Side chains at the interface of a minibinder and an Acidithiobacillaceae protein

A phenylalanine on a loop, offering both its ring and its backbone to a partner, marks this largely helical site on a DNA-binding domain-containing protein from Acidithiobacillaceae. Our binder is a minibinder of 63 residues. Every structure and every effect on binding here is computed, not measured.

The target sequence: MRSTTLPSYPERLRDLSRCVRQADGPVPEGWSPEIFALYREMFRASFAANLQDAFPESQRHVGNECWETLLNDFLTRCDCPSPSFHAVPSAFCQFVLEHSSDYPTLPEFLPALLHWEWLTLNLAIAENPAELGESNLADGWVQLAPSASLQHYPFAVHCSTAESQQPAKRDCYLLIHRDGQGQVFSRELELQEARLAAALVDAPRAPSEAHALAFPADECPFDWSRELLEAWAAAGIVCVTNPNPSLAGTSPSPP

The starting binder: MTEEIKRMADEMKKYMEENVNLDSPYGKLALKVYNAIVEMGEKHGLSDEEFEMMLEMLEEFLK

The two are predicted to dock like this:
Amino acid sequence: MRSTTLPSYPERLRDLSRCVRQADGPVPEGWSPEIFALYREMFRASFAANLQDAFPESQRHVGNECWETLLNDFLTRCDCPSPSFHAVPSAFCQFVLEHSSDYPTLPEFLPALLHWEWLTLNLAIAENPAELGESNLADGWVQLAPSASLQHYPFAVHCSTAESQQPAKRDCYLLIHRDGQGQVFSRELELQEARLAAALVDAPRAPSEAHALAFPADECPFDWSRELLEAWAAAGIVCVTNPNPSLAGTSPSPP
Amino acid sequence: MTEEIKRMADEMKKYMEENVNLDSPYGKLALKVYNAIVEMGEKHGLSDEEFEMMLEMLEEFLK
Repeated sequence: MRSTTLPSYPERLRDLSRCVRQADGPVPEGWSPEIFALYREMFRASFAANLQDAFPESQRHVGNECWETLLNDFLTRCDCPSPSFHAVPSAFCQFVLEHSSDYPTLPEFLPALLHWEWLTLNLAIAENPAELGESNLADGWVQLAPSASLQHYPFAVHCSTAESQQPAKRDCYLLIHRDGQGQVFSRELELQEARLAAALVDAPRAPSEAHALAFPADECPFDWSRELLEAWAAAGIVCVTNPNPSLAGTSPSPP
Repeated sequence: MTEEIKRMADEMKKYMEENVNLDSPYGKLALKVYNAIVEMGEKHGLSDEEFEMMLEMLEEFLK
């Protein structure tokens, strides 16, 4: 409980959060400047550690000097509304995307690589979804599992972990998913695979409906799509749900 | 480090153990920040209010 002669406790906490991020910012009322400087250094170091843990490949590919410049500018300039550790990597990705033209030495691939690493982190830490329990593809609808995401990148960001390689500039469709062991994998899709996955992004669908959306000119047989969806279900990349319990009807209803 | 500061540190540690998966990446980072705050309290003679606000800022990060 705070004194009524001071700003409210939430306001004081917000002021503290804002001031610790600014390298040369003001010292909040009631703090010794020497003590606050030590506190500021500690929190700036913790934000730096958070970002280094979230983006190891991005940091390695830009080099420590460039990374430190980006980090210091982000911490000083970012108007992040939440100080949550979960929100800091997202805010950094957005900062780099919005300001990349201000840093002429940045690799062109960096925004894509940051996004790929951010997504990998978010999939790794996501809560396990409720088990749906359905495994019969023929009677159910398919959707991407909550632990999976389809992404397009203009760079081969998933190859960035090779010690000597920069992400090549080429269009890549990645299926990024967490397995039952908690490991996150990126799988590059061929174009036909990407089209089938794209048909699942916005809604659950019957396998035949997903196939028809992906291949409206009959570009490949349904058995090809069915076999791929079965493999993805076995790998935990898609979920099979039953939108129509056994006596509720034979066709799905729109929400 | 005063008895009140020690008590606050122990309470924050218990809060983290009960509410945060400390083996997760964010849990490990939270422990690093917590340990740094405690080290500050040991080395620099913080007031009870300064130490309390440092811990409460960490608690806000964990929400």

That phenylalanine is the target's Phe85. We compare each design with the reference, the best binder so far, and keep its mutations only if it comes out ahead. Mutations are always in the binder.

1. The binder's His44 sits in a loop against the target's Leu38, so what does H44Y do? The prediction hardly moves. Tyrosine reaches the target's Ile35 as well, but the added contact seems to count for little, and histidine stays.

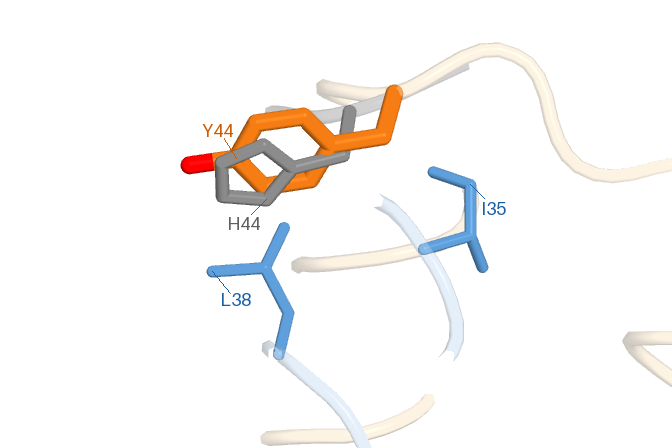
H44Y, with the old side chain in gray, the new one in orange, and the target's Ile35 and Leu38 in blue. In every panel, a dashed line is a polar contact in that particular model; the description keeps to bonds found in a majority of the models.

2. What about L29F in helix 2, where leucine lies against the target's Asn50 and Phe85? This design comes out level with the reference. The ring keeps both partners and adds the target's Ser46, suggesting room for a larger side chain but no reward for it.

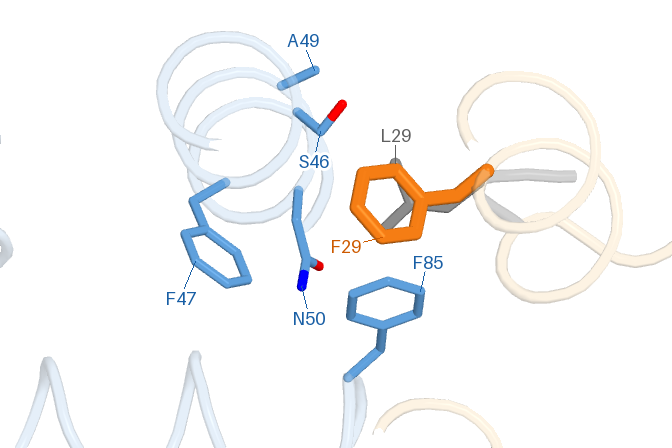
L29F beside the target's Ser46, Asn50 and Phe85.

3. Met57, in the binder's helix 3, touches the target's Leu16, Ser17, Tyr39 and Phe43. What if we combine M57W with H44W, next to the target's Leu38? The pair is predicted to diminish binding. Neither tryptophan can be placed reliably, so crowding around position 57 is only a guess.

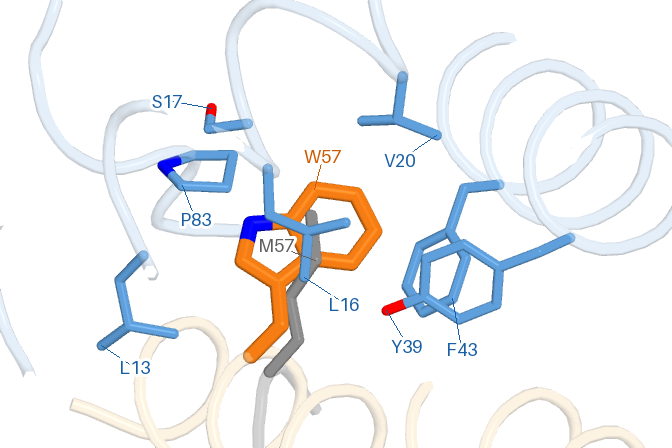
M57W among the target's Leu16, Ser17, Tyr39 and Phe43.

4. Tyr26 in helix 2 rests on the target's Phe85, His86 and Ile125. How does Y26E, trading a ring for a charge, fare? Predicted binding is about the same. The glutamate's position is uncertain, so contacts cannot explain this tolerance.

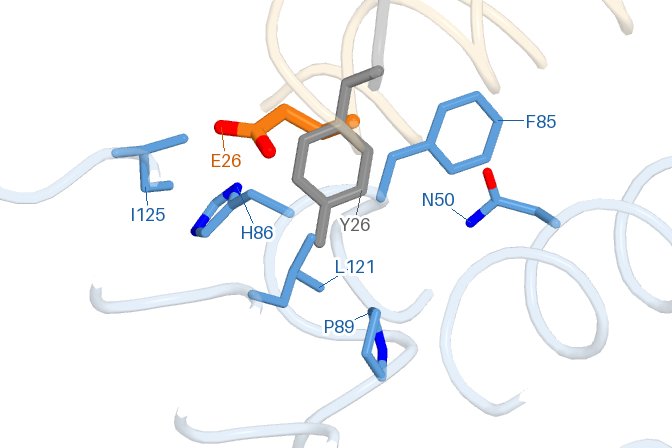
Y26E near the target's Phe85, His86 and Ile125.

5. The binder's Pro25 in helix 2 just grazes the target's Leu121, while His44 meets the target's Leu38. What follows from P25V with H44I? Again the prediction is essentially unchanged. Neither new side chain has a dependable placement, and the starting binder remains the reference.

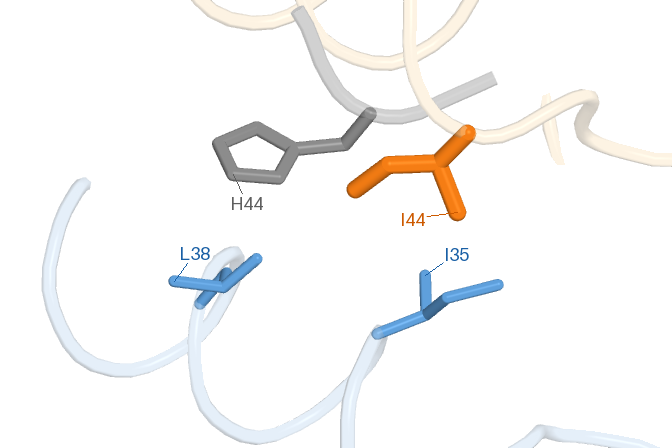
H44I beside the target's Ile35 and Leu38.

6. What happens with Y26W, at the ring facing the target's Phe85, His86 and Ile125, together with A36F, at a helix 2 alanine touching the target's Met42? The design comes out ahead in the prediction and becomes the reference. Trp26 keeps those neighbors and hydrogen-bonds to the target's Asn50, while Phe36 spreads over the target's Leu38, Tyr39 and Met42. Either mutation could be responsible.

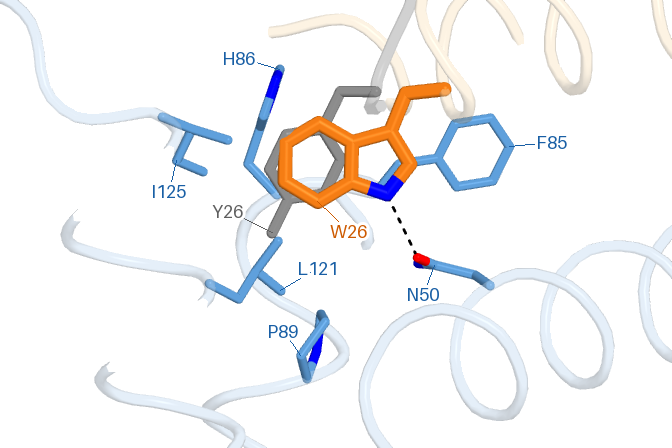
Y26W with the target's Asn50, Phe85, His86 and Ile125.

7. Suppose W26Y removes the tryptophan bonded to the target's Asn50, and M40L replaces a helix 2 methionine lying on the target's Leu38 and Tyr39. Which way does the prediction go? It stays about even, so neither is kept. Tyr26 lacks the hydrogen bond and the Ile125 contact, while Leu40 retains both partners. The mutations may each be neutral, or they may cancel.

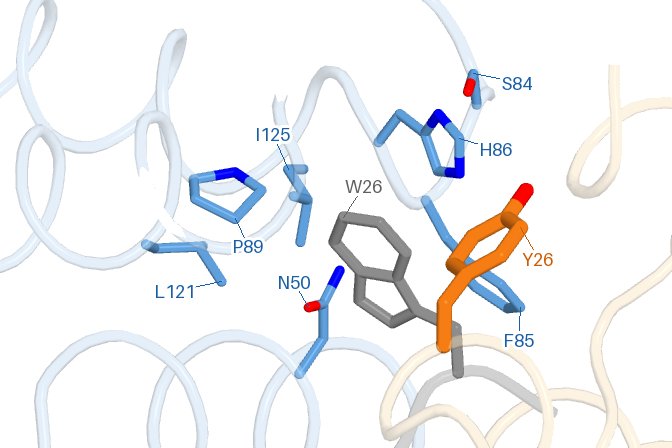
W26Y near the target's Asn50, Phe85 and His86.

8. Glu56 in helix 3 hydrogen-bonds to the target's Tyr9 and touches its Leu13. What does E56W bring? There is no appreciable change in predicted binding. Tryptophan leaves both partners for the target's Leu6, perhaps an even trade.

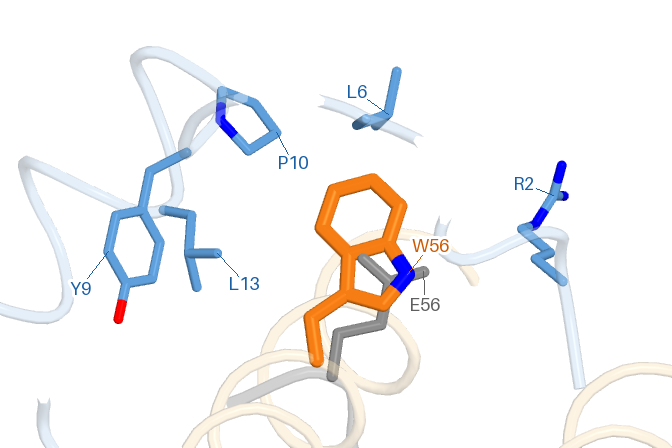
E56W with the target's Leu6, Tyr9 and Leu13.

9. And W26Y alone, again removing the ring bonded to the target's Asn50? This is predicted to boost binding greatly, giving a new reference. Tyr26 touches the target's Phe85, His86 and Ile125 and hydrogen-bonds to the Phe85 backbone, which may suit it better. Only A36F now separates us from the start, so that mutation earns the gain over the starting binder, probably by covering more nonpolar surface. We can also infer that M40L carries a cost in design 7.

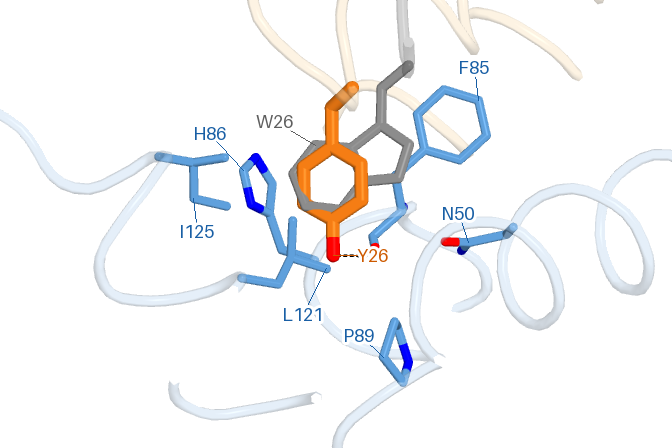
W26Y against the target's Phe85, His86 and Ile125.

10. The binder's Phe36 now touches the target's Met42, and Met57 meets the target's Tyr39, Met42 and Phe43. How do F36S and M57L fare together? They come out behind in the prediction. Ser36 still reaches Met42, while Leu57 keeps Phe43 but turns toward the target's Leu13, Leu16, Ser17 and Val20. Losing the ring plausibly hurts, though the two effects cannot be separated.

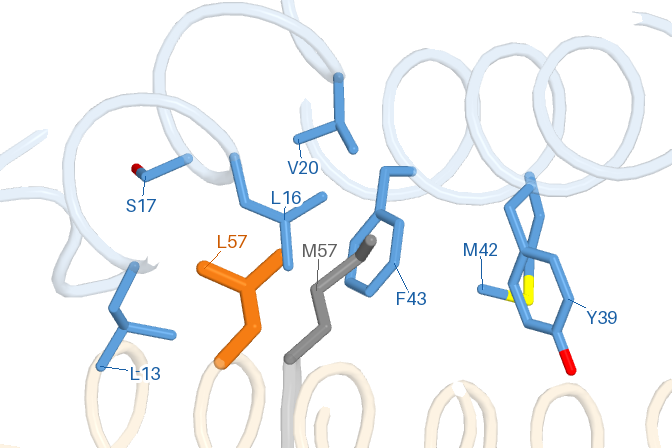
M57L amid the target's Leu13, Leu16, Tyr39 and Phe43.

11. What of M54L, exchanging one nonpolar residue for another where helix 3 meets the target's Tyr39 and Met42? It is predicted to diminish binding. Leucine keeps Tyr39 and trades Met42 for the target's Trp31, while the binder's His44 leaves Leu38. A shorter, branched side chain may make the binder sit differently.

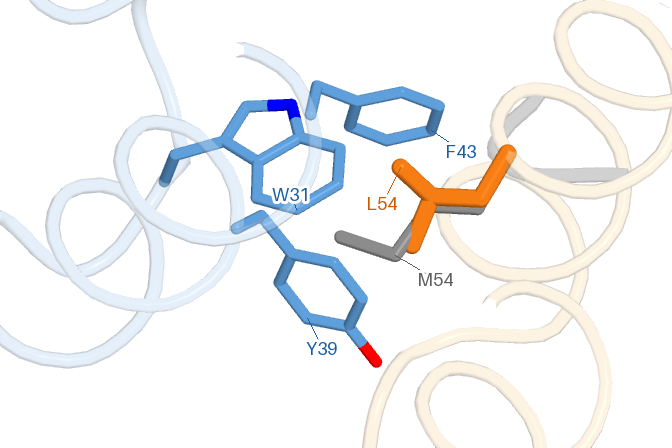
M54L by the target's Trp31, Tyr39 and Phe43, with the old binder laid onto the new pose.

12. Phe61 in helix 3 touches the target's Phe43, Ser46, Pro83 and Phe85, sharing a backbone hydrogen bond with the last. What if F61Y accompanies F36P, opposite the target's Met42? The design falls far behind in the prediction. Tyr61 keeps the bond and most neighbors, and Pro36 still meets Met42, but the binder's Tyr26 loses its hydrogen bond. Proline probably distorts helix 2, although burying a hydroxyl at 61 could also cost.

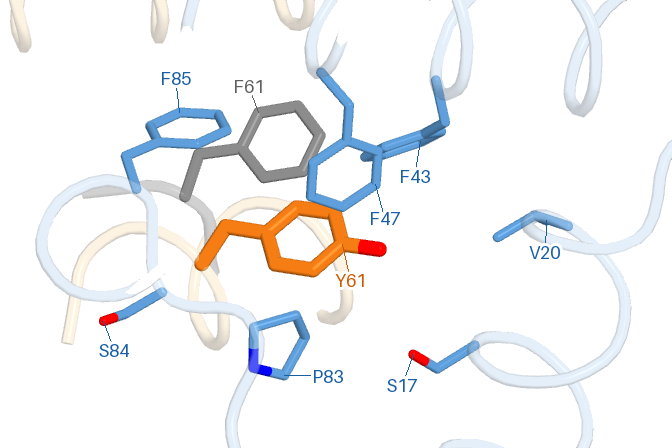
F61Y with the target's Phe43, Phe47, Pro83 and Phe85.

13. What do two aspartates in helix 3 do, F61D at that same ring and E50D where glutamate touches the target's Ile35? Together they are predicted to diminish binding. Asp50 shifts to the target's Trp31. Asp61 holds the backbone bond but retains only Phe85, and a charge likely suits these nonpolar surroundings poorly, though E50D may share the blame.

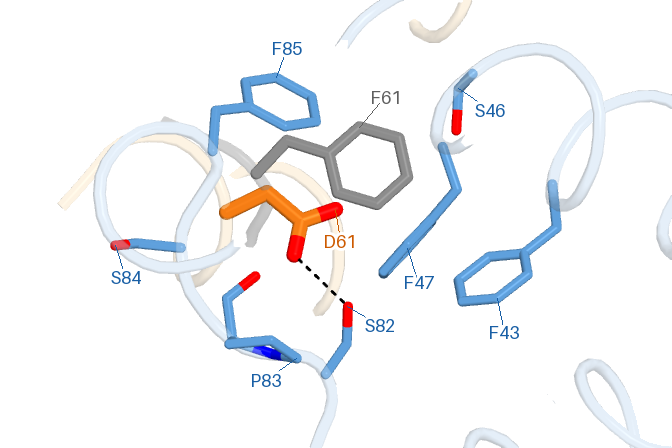
F61D facing the target's Phe43, Pro83 and Phe85.

14. Ala30 in helix 2 only brushes the target's Phe85. How does A30V fare with M57A, which shortens the side chain meeting the target's Tyr39, Met42 and Phe43? The prediction puts this design far behind. Neither residue is placed with confidence, so a cavity at 57 and crowding at 30 both remain conjectures.

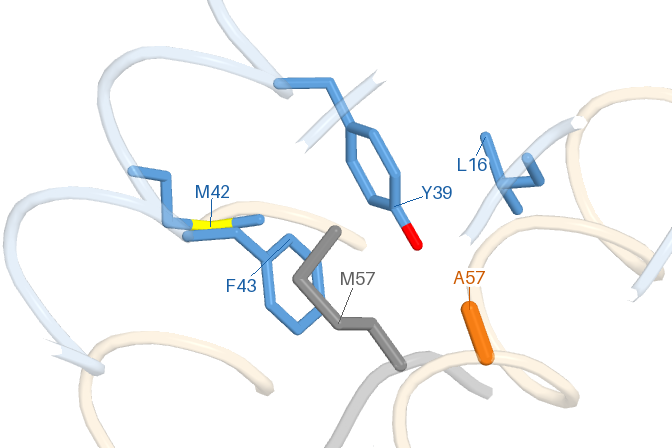
M57A near the target's Leu16, Tyr39, Met42 and Phe43.

15. What if we enlarge that methionine instead, with M57Y, and add E60W where a helix 3 glutamate skims the target's Pro83 and Ser84? This comes out behind in the prediction. Yet Tyr57 hydrogen-bonds to the target's Ser17 amid broad contacts, and Trp60 reaches the target's Leu13 and Arg14. The bulk may displace the binder, since its Ile37, His44 and Glu50 all lose contacts.

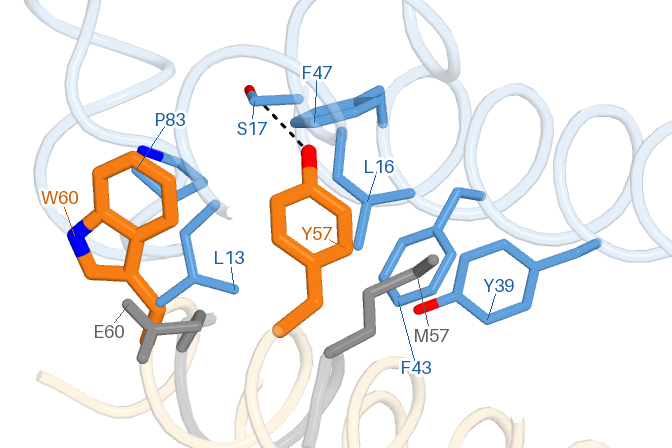
M57Y and E60W with the target's Leu13, Ser17, Phe43 and Pro83.

16. How does F61M alone fare, replacing the ring that lies among the target's Phe43, Ser46, Pro83 and Phe85? It is predicted to boost binding and joins the reference. Met61 keeps the backbone bond and all those partners except Ser46. Its flexibility may let the binder settle better, as Phe36, His44 and Met54 now reach the target's Leu38, Ile35 and Trp31, respectively.

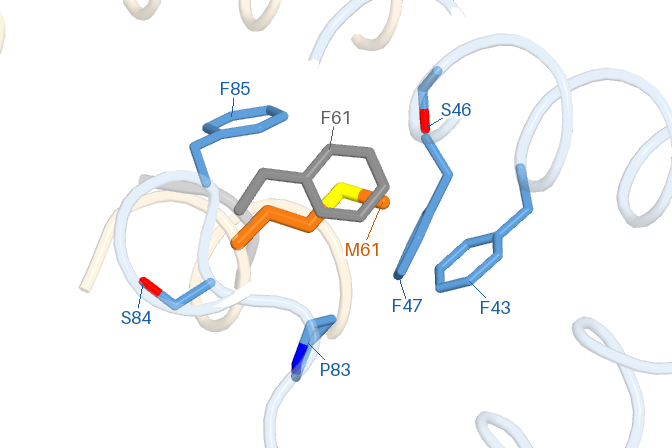
F61M among the target's Phe43, Pro83 and Phe85.

17. The binder's Phe36 now lies over the target's Leu38 and Met42, and Leu62 in helix 3 leans on the target's Phe85. What comes of F36Y with L62A? The pair comes out ahead in the prediction, and both are kept. Tyr36 holds only Met42, Ala62 scarcely reaches Phe85, and the binder's Tyr26 loses its hydrogen bond, though Glu50 regains the target's Ile35. These contacts do not readily explain the gain, and neither mutation can claim it alone.

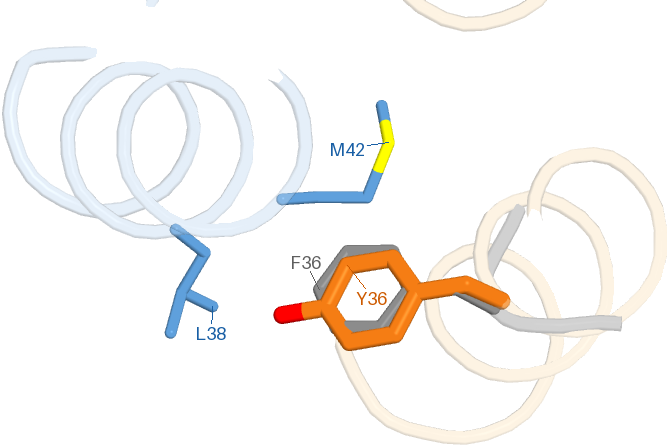
F36Y beside the target's Leu38 and Met42.

18. The binder's loop residue Leu46 touches the target's Ile35, and Met54 meets the target's Trp31 and Tyr39. What do L46F and M54W do? They are predicted to diminish binding sharply. Phe46 leaves Ile35 and makes only glancing contacts, while Trp54 gives up Trp31 to lie along the target's Leu38, Tyr39 and Met42. One or both rings may be too large for this corner.

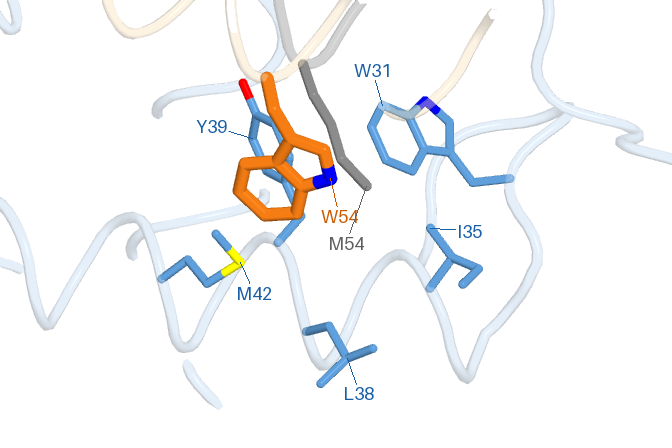
M54W with the target's Trp31, Leu38, Tyr39 and Met42.

The best binder overall is design 17, which carries A36Y, F61M and L62A and comes out far ahead of the start in the prediction. Its interface is modelled with confidence, and its sequence is: MTEEIKRMADEMKKYMEENVNLDSPYGKLALKVYNYIVEMGEKHGLSDEEFEMMLEMLEEMAK

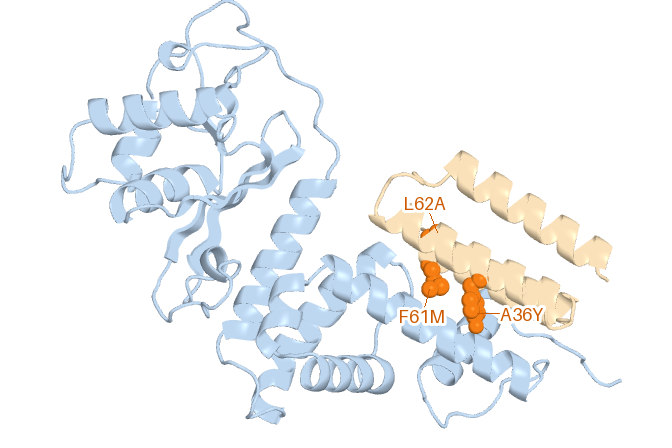
The whole final complex, with the target in pale blue, the binder in pale orange, and side chains that differ from the start as orange spheres.

What, then, does this target want? The predictions favor a largely nonpolar face on the binder's helices 2 and 3. Tyr26, Leu29 and Met61 gather around the target's Phe85, with flexible methionine preferred to phenylalanine at 61. Opposite the target's Met42, position 36 does best with an aromatic ring, either phenylalanine or tyrosine, the latter tested only alongside Ala62. With Phe36 present, tyrosine is strongly preferred to tryptophan at 26.

The predictions also favor methionine at 54, against the target's Trp31 and Tyr39, and probably at 40 and 57, although every replacement at 57 comes with a second mutation. Larger rings at 29, 44 and 56 bring no predicted gain. On the evidence of paired mutations, the things to avoid are proline or serine at 36, aspartate or tyrosine at 61, alanine or leucine at 57, and bulky rings at 46, 54 or 57.